The target is a MoaD family protein from Geoglobus.

Target sequence: MVVIELFATLRERYGKRAEVDARTLEEAVRKACEVFGEEFYREVYEEDGTLRDDRIILINGRNVKDMEKIPELREGDRIAIFPPIAGG

Starting nanobody (VHH), numbered sequentially along the chain: QVKLEESGGGLVQAGRSLRLSCAASEHTESLYLMGWFRQAPGKERESVAVILLLDGSTSYADSVKGRFTISRDNAKKTLYLQMNSLKPEDTAVYYCAAITKRRLSSWSWGQGTQVTVSS

Here is the predicted structure of the unmutated complex.
């Protein structure tokens, strides 16, 4: 199982955390929508399926934007998602 | 770019404690997220702890949970890492890092401070 943790305004709007069985970041986010609500998906992904570039997303503390390829998720992985900076 | 300078590293016996400090200067008013990372010889740099400056909420690597505490001072210009119950596997160069409120997602890094834990 992987854990998705939300912070600040995301936590207030959607909830603190979700635990899901997923092998990819996108699968984890989609399954987390069952906990947080369907609107949560667009906090992370654009309509074309690419990651939004104004979110900070950490997998076990490592920023996904610093990864050449996002690795398969493993049991106990932690995904931290932070809100956009300027409310934009 | 924000300037970050770590201090407080050193040689310490297992089971002991150290407190790392990171002085942030230049453009500090724009800080959004700060953190401590570490890199052991032959390994990738890994996150240890992060703190969101907006509300002080934190996230920790599982390997340090319950032993390490990230915090900042009242003036919000110094980041700390309190490292308790140190183990030999905590041996690494520790880096302070920050992300500013700009839309860039890159970490800005300090130069690092060595922590060596002997058994």
């Amino acid at each position: 199982m992987v854990v998705i943790e939300l912070f600040a305004t995301l936590r207030e709007r959607y909830g603190k955390r979700a635990e899901v069985d997923a092998r990819t970041l996108e699968e984890a986010v989609r399954k987390a929508c069952e906990v947080f609500g369907e609107e949560f998906y667009r906090e992370v992904y654009e309509e074309d399926g690419t990651l939004r570039d104004d979110r900070i997303i950490l997998i076990n503390g490592r920023n996904v934007k610093d990864m050449e390829k996002i690795p398969e998720l493993r049991e106990g992985d932690r995904i931290a998602i932070f809100p956009p900076i300027a409310g934009g | 770019q924000v300037k970050l300078e770590e201090s407080g590293g050193g040689l310490v016996q297992a089971g002991r404690s150290l407190r790392l400090s990171c002085a942030a200067s230049e453009h500090t008013e724009s800080l959004y997220l700060m953190g401590w990372f570490r890199q052991a010889p032959g390994k990738e740099r890994e996150s240890v702890a992060v703190i969101l400056l907006l509300d002080g909420s934190t996230s920790y690597a599982d390997s340090v949970k319950g032993r390490f505490t990230i915090s900042r001072d009242n003036a919000k210009k110094t980041l700390y890492l309190q490292m308790n119950s140190l183990k030999p596997e905590d041996t690494a160069v520790y880096y302070c890092a920050a992300i500013t409120k700009r839309r860039l997602s890159s970490w800005s890094w300090g130069q690092g401070t060595q922590v060596t834990v002997s058994s």

Every structure and outcome here comes from computational prediction, and none has been measured in an experiment.

## Mutant 1

Q: With the starting nanobody as the template, what does Leu33→Glu in CDR1 do?

A: It is predicted to be damaging. A hydrophobic side chain becomes an acidic one, but neither version can be placed reliably on the target, so no contact explains the loss. The template is kept.

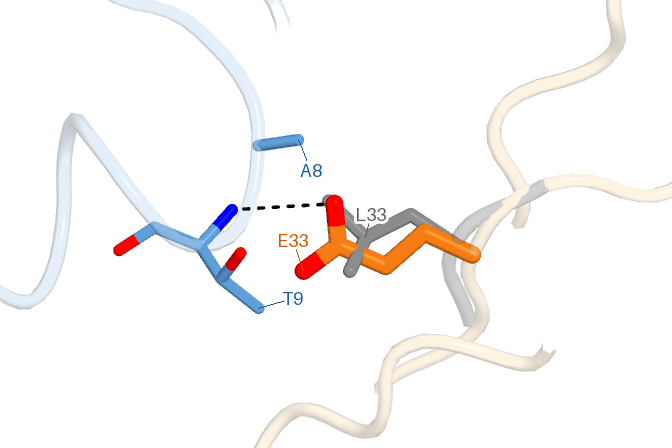
Leu33→Glu, with the old binder overlaid on the new pose, showing the old side chain in gray, the new one in orange and target Ala8 and Thr9 in blue. Only one of the repeated predictions is pictured each time, with dashes for its possible hydrogen bonds; some don't hold up in repeat predictions, and the text doesn't count them.

## Mutant 2

Q: How does Thr58→Arg in CDR2 fare?

A: The mutation is predicted to be tolerated. The binding position remains uncertain with the longer, positively charged side chain, and the mutation is not adopted.

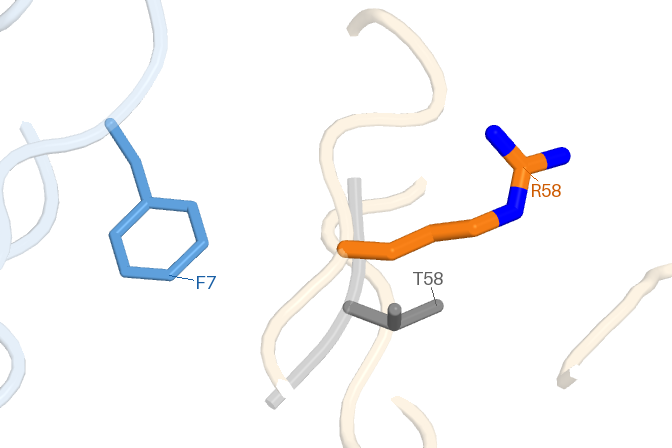
Thr58→Arg, shown with target Phe7.

## Mutant 3

Q: What follows from Ser57→Asn, one position earlier in CDR2?

A: This too is predicted to be tolerated. One small polar residue replaces another without settling the nanobody on the target, and the template keeps Ser57.

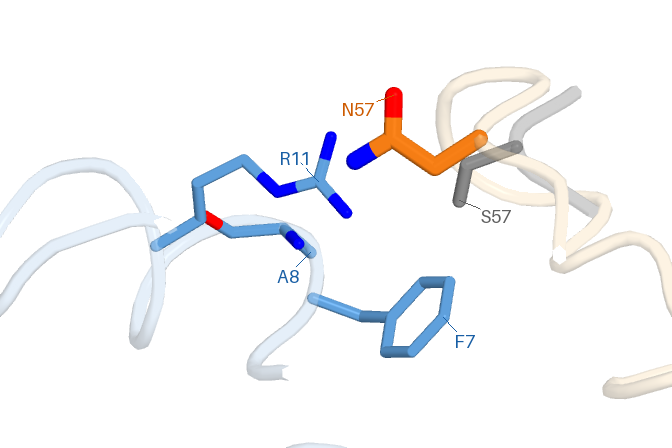
Ser57→Asn, with target Phe7, Ala8 and Arg11.

## Mutant 4

Q: What is the effect of Leu33→Tyr in CDR1?

A: A damaging effect is predicted, so Leu33 stays. There are no dependable contacts to compare. Since both an acid and a large aromatic do worse, a moderately sized aliphatic side chain may suit this position.

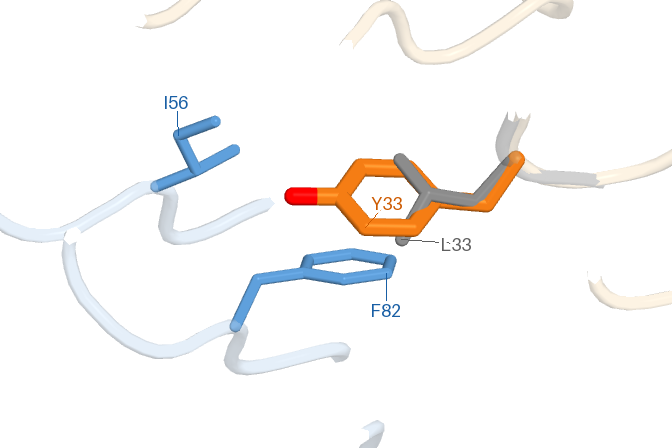
Leu33→Tyr, with the old binder overlaid on the new pose and target Ile56 and Phe82 drawn.

## Mutant 5

Q: What happens with Leu33→Glu + Ile99→Val, in CDR1 and CDR3?

A: The pair is predicted to be damaging and is dropped. Its placement on the target is unresolved. Glu33 is already unfavorable alone, so the result says little about shortening residue 99.

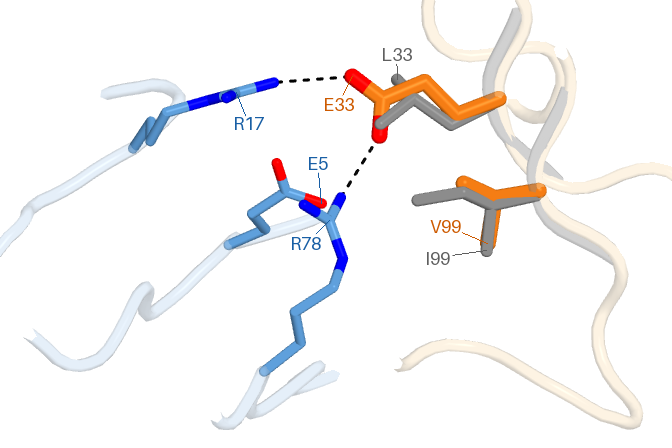
Leu33→Glu + Ile99→Val, with the old binder overlaid on the new pose and target Glu5, Arg17 and Arg78 drawn.

## Mutant 6

Q: How does the template respond to Ile99→Ala in CDR3?

A: Alanine is predicted to be damaging, and Ile99 stays. Losing most of the side chain may remove useful hydrophobic bulk, although no trustworthy model of the complex shows where.

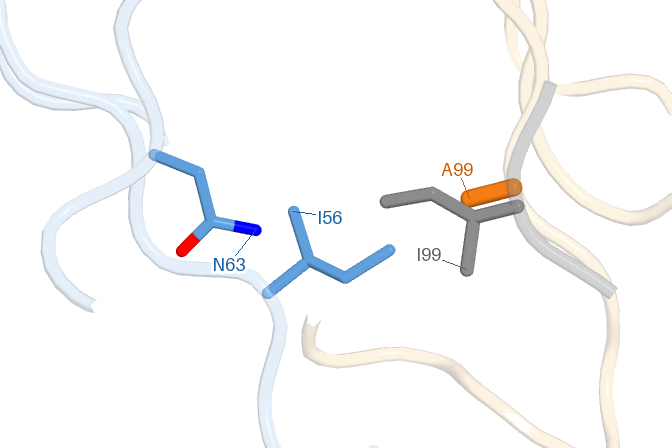
Ile99→Ala, with target Ile56 and Asn63.

## Mutant 7

Q: What comes of Tyr32→Trp + Thr58→Val, in CDR1 and CDR2?

A: Together they are predicted to be tolerated. Unlike the template, this mutant has a definable interface: Trp32 lies against target Ile56, Phe82 and Ile85, while Val58 only grazes target Phe7 and Arg11. An aromatic ring plausibly suits that hydrophobic patch, but the pair brings no overall gain and is not carried forward.

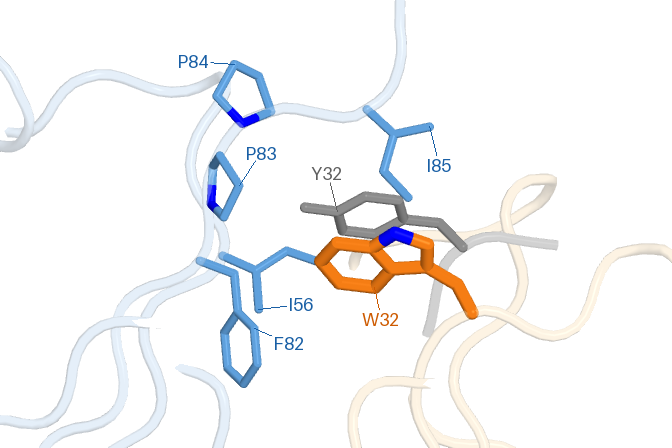
Tyr32→Trp, with target Ile56, Phe82, Pro83, Pro84 and Ile85.

## Mutant 8

Q: What does Lys101→Leu in CDR3 do?

A: The prediction is that it is tolerated. Trading a positive charge for a hydrophobic group leaves the binding position undetermined, and the template retains Lys101.

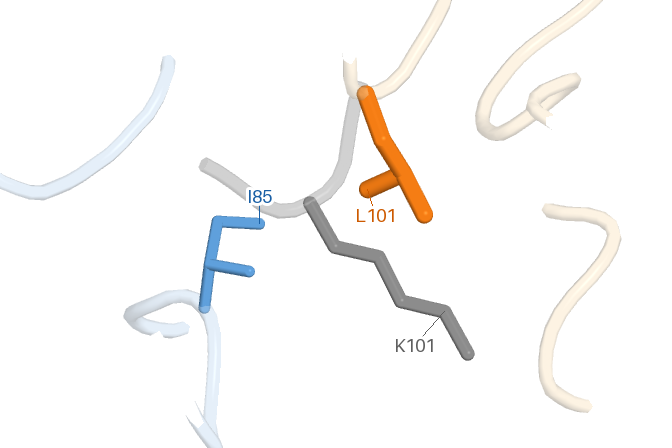
Lys101→Leu, shown with target Ile85.

## Mutant 9

Q: How does Tyr32→Val + Lys101→Leu, in CDR1 and CDR3, compare with the template?

A: This combination is predicted to be damaging and is set aside. No reliable contacts are available. Because Leu101 alone is tolerated, as is the mutant carrying Trp32, losing the aromatic ring at 32 is the likelier cause.

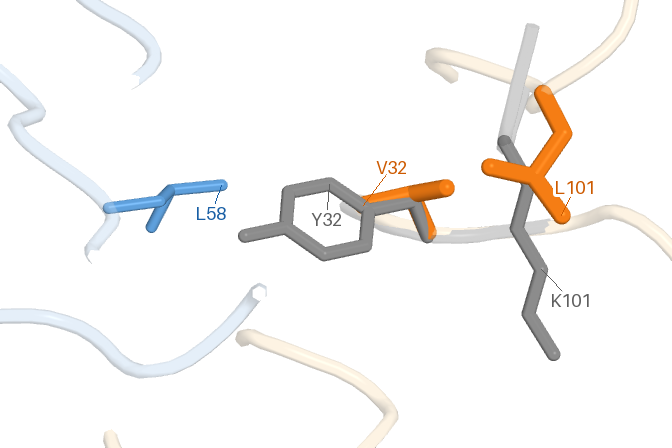
Tyr32→Val + Lys101→Leu, with the old binder overlaid on the new pose and target Leu58 drawn.

## Mutant 10

Q: What is the effect of the charge reversal Asp55→Arg in CDR2?

A: It is predicted to be damaging, so Asp55 remains. With neither complex well defined, the loss cannot be traced to any particular charge on the target.

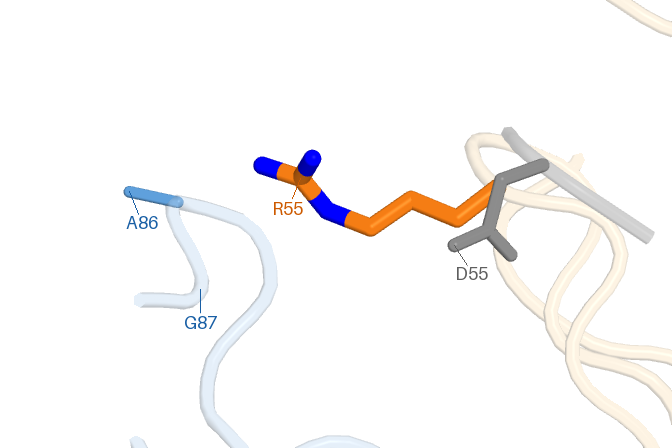
Asp55→Arg, with the old binder overlaid on the new pose and target Ala86 and Gly87 drawn.

## Mutant 11

Q: What happens with Trp107→Ser in CDR3?

A: Serine is predicted to be tolerated. The nanobody still has no settled position, so contacts cannot say why removing such a large ring matters so little. The template keeps Trp107.

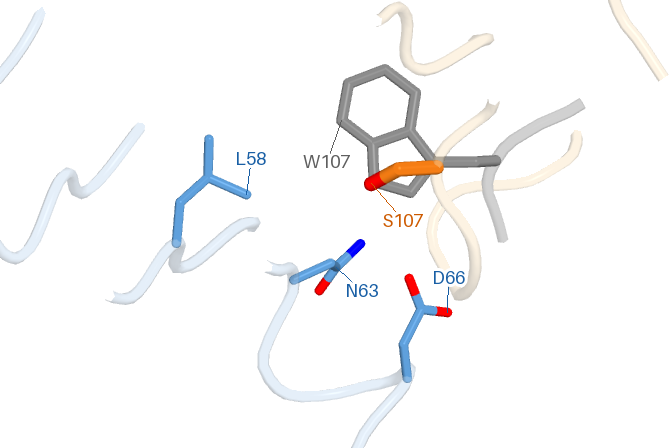
Trp107→Ser, with target Leu58, Asn63 and Asp66.

## Mutant 12

Q: How does Ser59→Gln + Ser105→Lys, in CDR2 and CDR3, fare?

A: The pair is predicted to be strongly advantageous and becomes the template. The previously unplaced nanobody now has a defined interface. Gln59 hydrogen-bonds to target Glu5 and rests against target Arg78. Lys105 hydrogen-bonds to the backbone of target Asp53 and Asp54, lies along target Lys65, and uses its own backbone to bond to target Asn63.

The longer side chains may reach polar partners more readily than serines do. As they arrive together, this comparison cannot divide the credit.

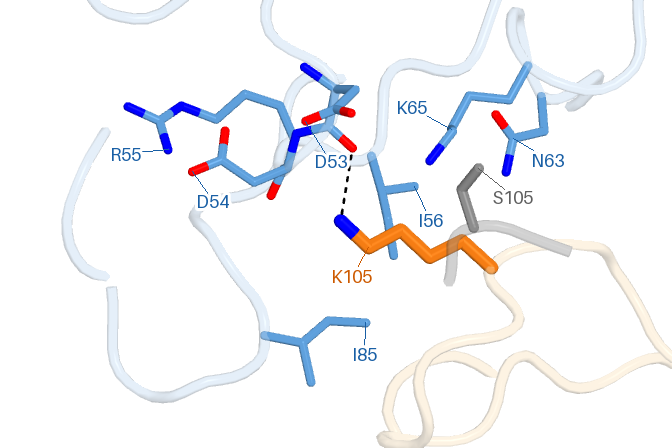
Ser105→Lys, with target Asp53, Asp54, Arg55, Ile56, Asn63, Lys65 and Ile85.

## Mutant 13

Q: On the template carrying Gln59 and Lys105, what does Ser57→Gly in CDR2 do?

A: Glycine is predicted to be advantageous and is carried forward. Ser57 sits against target Phe7, whereas Gly57 hardly reaches it. Elsewhere, binder Val50 gains contact with target Leu58, and binder Ser47 loses a hydrogen bond to target Arg78.

These contacts do not clearly explain the gain. Since asparagine makes no difference in the starting design, glycine's backbone freedom or lack of bulk may let the loop settle more comfortably.

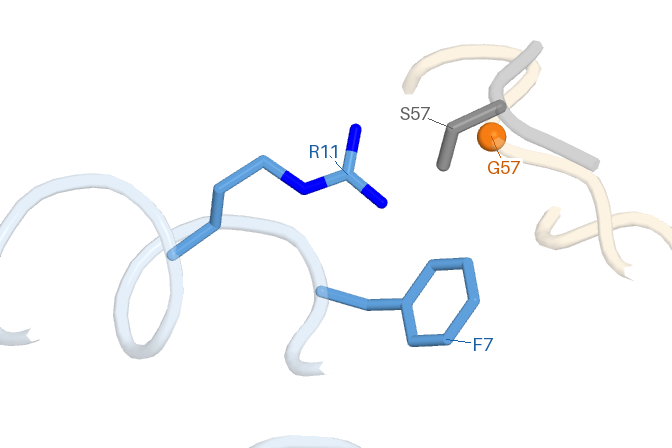
Ser57→Gly, with target Phe7 and Arg11.

## Mutant 14

Q: What follows from Tyr32→Pro + Leu33→Phe in CDR1?

A: The pair is predicted to be severely damaging, and the template stands. In the template, Tyr32 covers target Ile56, Phe82 and Ile85 and hydrogen-bonds to the backbone of target Pro83, while Leu33 meets target Ile56 and Phe82. The mutant can no longer be placed with confidence.

Proline removes the aromatic ring and its hydroxyl and constrains the loop, while phenylalanine may fit poorly at 33, as tyrosine seems to. Either or both could be responsible.

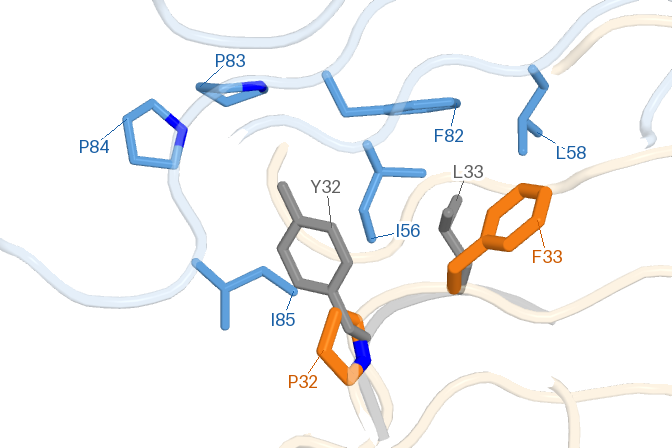
Tyr32→Pro + Leu33→Phe, with the mutant overlaid on the template's pose and target Ile56, Leu58, Phe82, Pro83, Pro84 and Ile85 drawn.

## Mutant 15

Q: How does the template respond to Ile99→Met in CDR3?

A: An advantageous effect is predicted, and Met99 joins the template. Ile99 contacts target Ile56, whereas Met99 lies against target Asn63. Binder Ser47 regains its hydrogen bond to target Arg78, the backbone of binder Leu104 bonds to target Asn63, and binder Lys105 meets target Asp66. In exchange, binder Leu33 and Val50 lose contact with target Ile56 and Leu58, respectively, and Lys105 loses its bond to the backbone of target Asp53.

A long, flexible hydrophobic side chain may help seat CDR3, which would also fit the earlier loss with alanine.

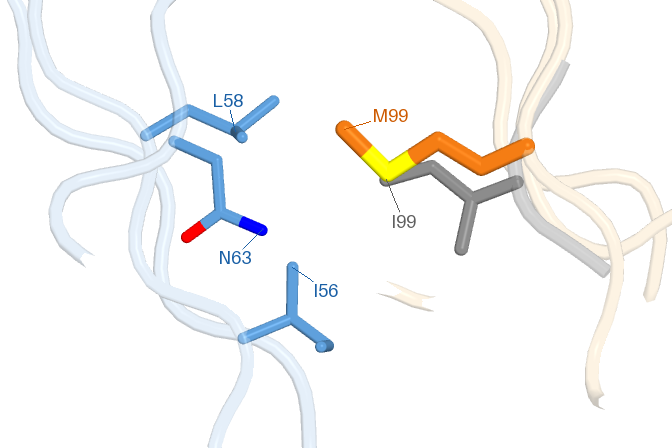
Ile99→Met, with target Ile56, Leu58 and Asn63.

## Mutant 16

Q: What is the effect of Leu104→Thr in CDR3?

A: Threonine is predicted to be damaging, so Leu104 stays. Leucine nestles against target Ile56 and Ile85 and bonds through its backbone to target Asn63, while Thr104 makes no consistent contact. Binder Leu33 and Met99 now touch target Ile56, but binder Lys105 loses its packing against target Asp66. Threonine is probably too short and polar for the two isoleucines.

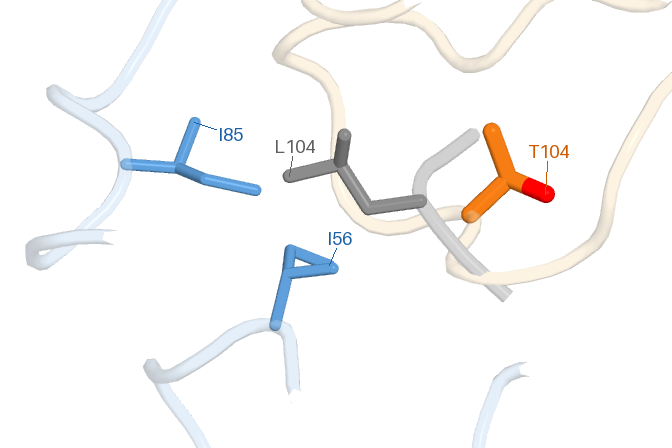
Leu104→Thr, with target Ile56 and Ile85.

## Mutant 17

Q: What does Leu104→Met do at the same position?

A: It is predicted to be tolerated. Methionine preserves both the packing against target Ile56 and Ile85 and the backbone hydrogen bond to target Asn63. This suggests that the position needs hydrophobic reach more than leucine's exact shape. With no gain, the template keeps Leu104.

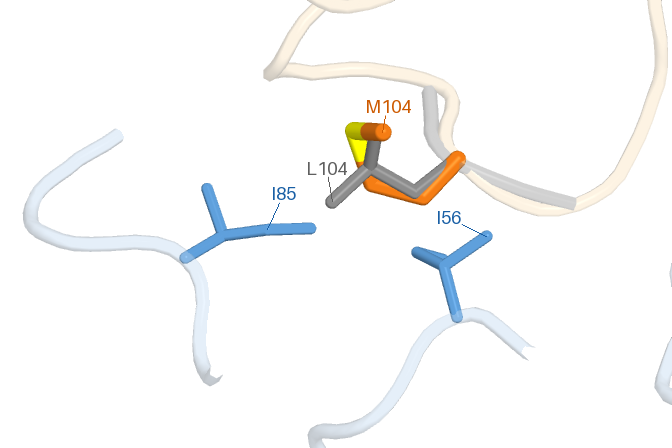
Leu104→Met, with target Ile56 and Ile85.

## Mutant 18

Q: What happens when Gln59→Ser restores the starting residue in CDR2?

A: The reversion is predicted to be severely damaging, and Gln59 is retained. Glutamine hydrogen-bonds to target Glu5 and the backbone of target Ile79 while lying against target Arg78. Serine bonds to Glu5 and Arg78 but loses the packing and the Ile79 bond.

Elsewhere, binder Leu52 gains contact with target Phe7, and the backbone of binder Tyr60 bonds to target Arg78. However, hydrogen bonds disappear between binder Tyr32 and the target Pro83 backbone, the binder Ser47 backbone and target Arg78, and binder Ser106 and target Asp66. This mutant isolates the importance of Gln59, whose length may keep the wider interface aligned.

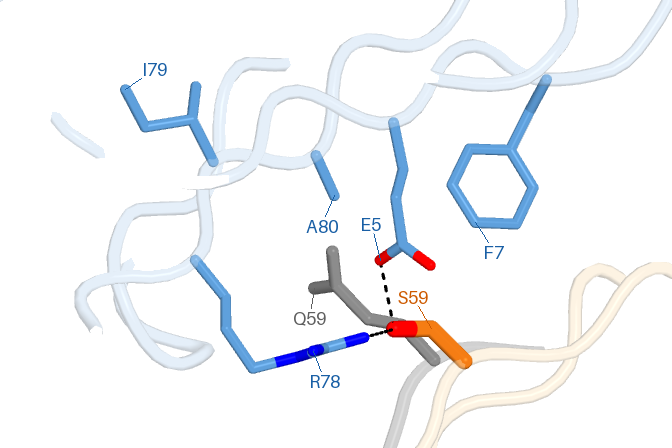
Gln59→Ser, with target Glu5, Phe7, Arg78, Ile79 and Ala80.

## What the predictions favor

The best design overall is mutant 15, carrying Ser57→Gly + Ser59→Gln + Ile99→Met + Ser105→Lys. It is predicted to be far better than the start, with a confidently modelled interface.

Final sequence: QVKLEESGGGLVQAGRSLRLSCAASEHTESLYLMGWFRQAPGKERESVAVILLLDGGTQYADSVKGRFTISRDNAKKTLYLQMNSLKPEDTAVYYCAAMTKRRLKSWSWGQGTQVTVSS

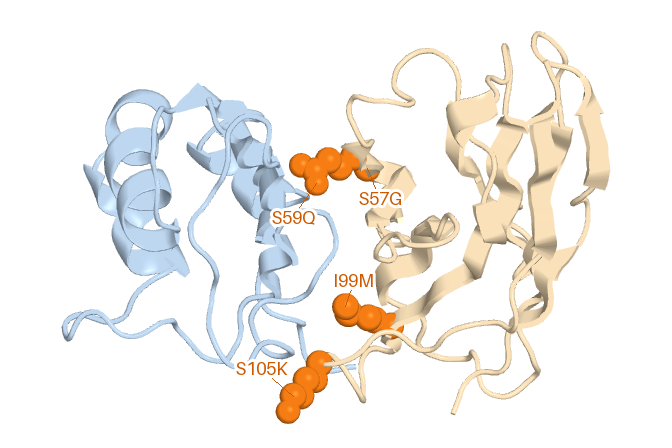
The whole final complex, with the target in pale blue, the binder in pale orange and side chains that differ from the start as orange spheres.

The predictions favor a binder that covers the target's hydrophobic patch of Ile56, Phe82 and Ile85. An aromatic residue at binder position 32, leucine at 33 and leucine or methionine at 104 appear to suit it, with further packing from binder Leu52 and Lys101.

Among the polar contacts, the clearest preference is for binder Gln59, which reaches target Glu5, Arg78 and Ile79, while framework Ser47 also bonds to Arg78. Binder Met99, Lys105, Ser106 and Trp107, with framework Phe37, engage the target loop containing Gly61, Asn63, Lys65 and Asp66. Methionine at 99 and glycine at 57 each help as single mutations, whereas Lys105 is never tested alone.

In the binder, the predictions argue against serine at 59, threonine at 104, alanine at 99, arginine at 55, and glutamate or tyrosine at 33. Removing the aromatic ring at 32 also looks unfavorable, although that evidence comes only from paired mutations.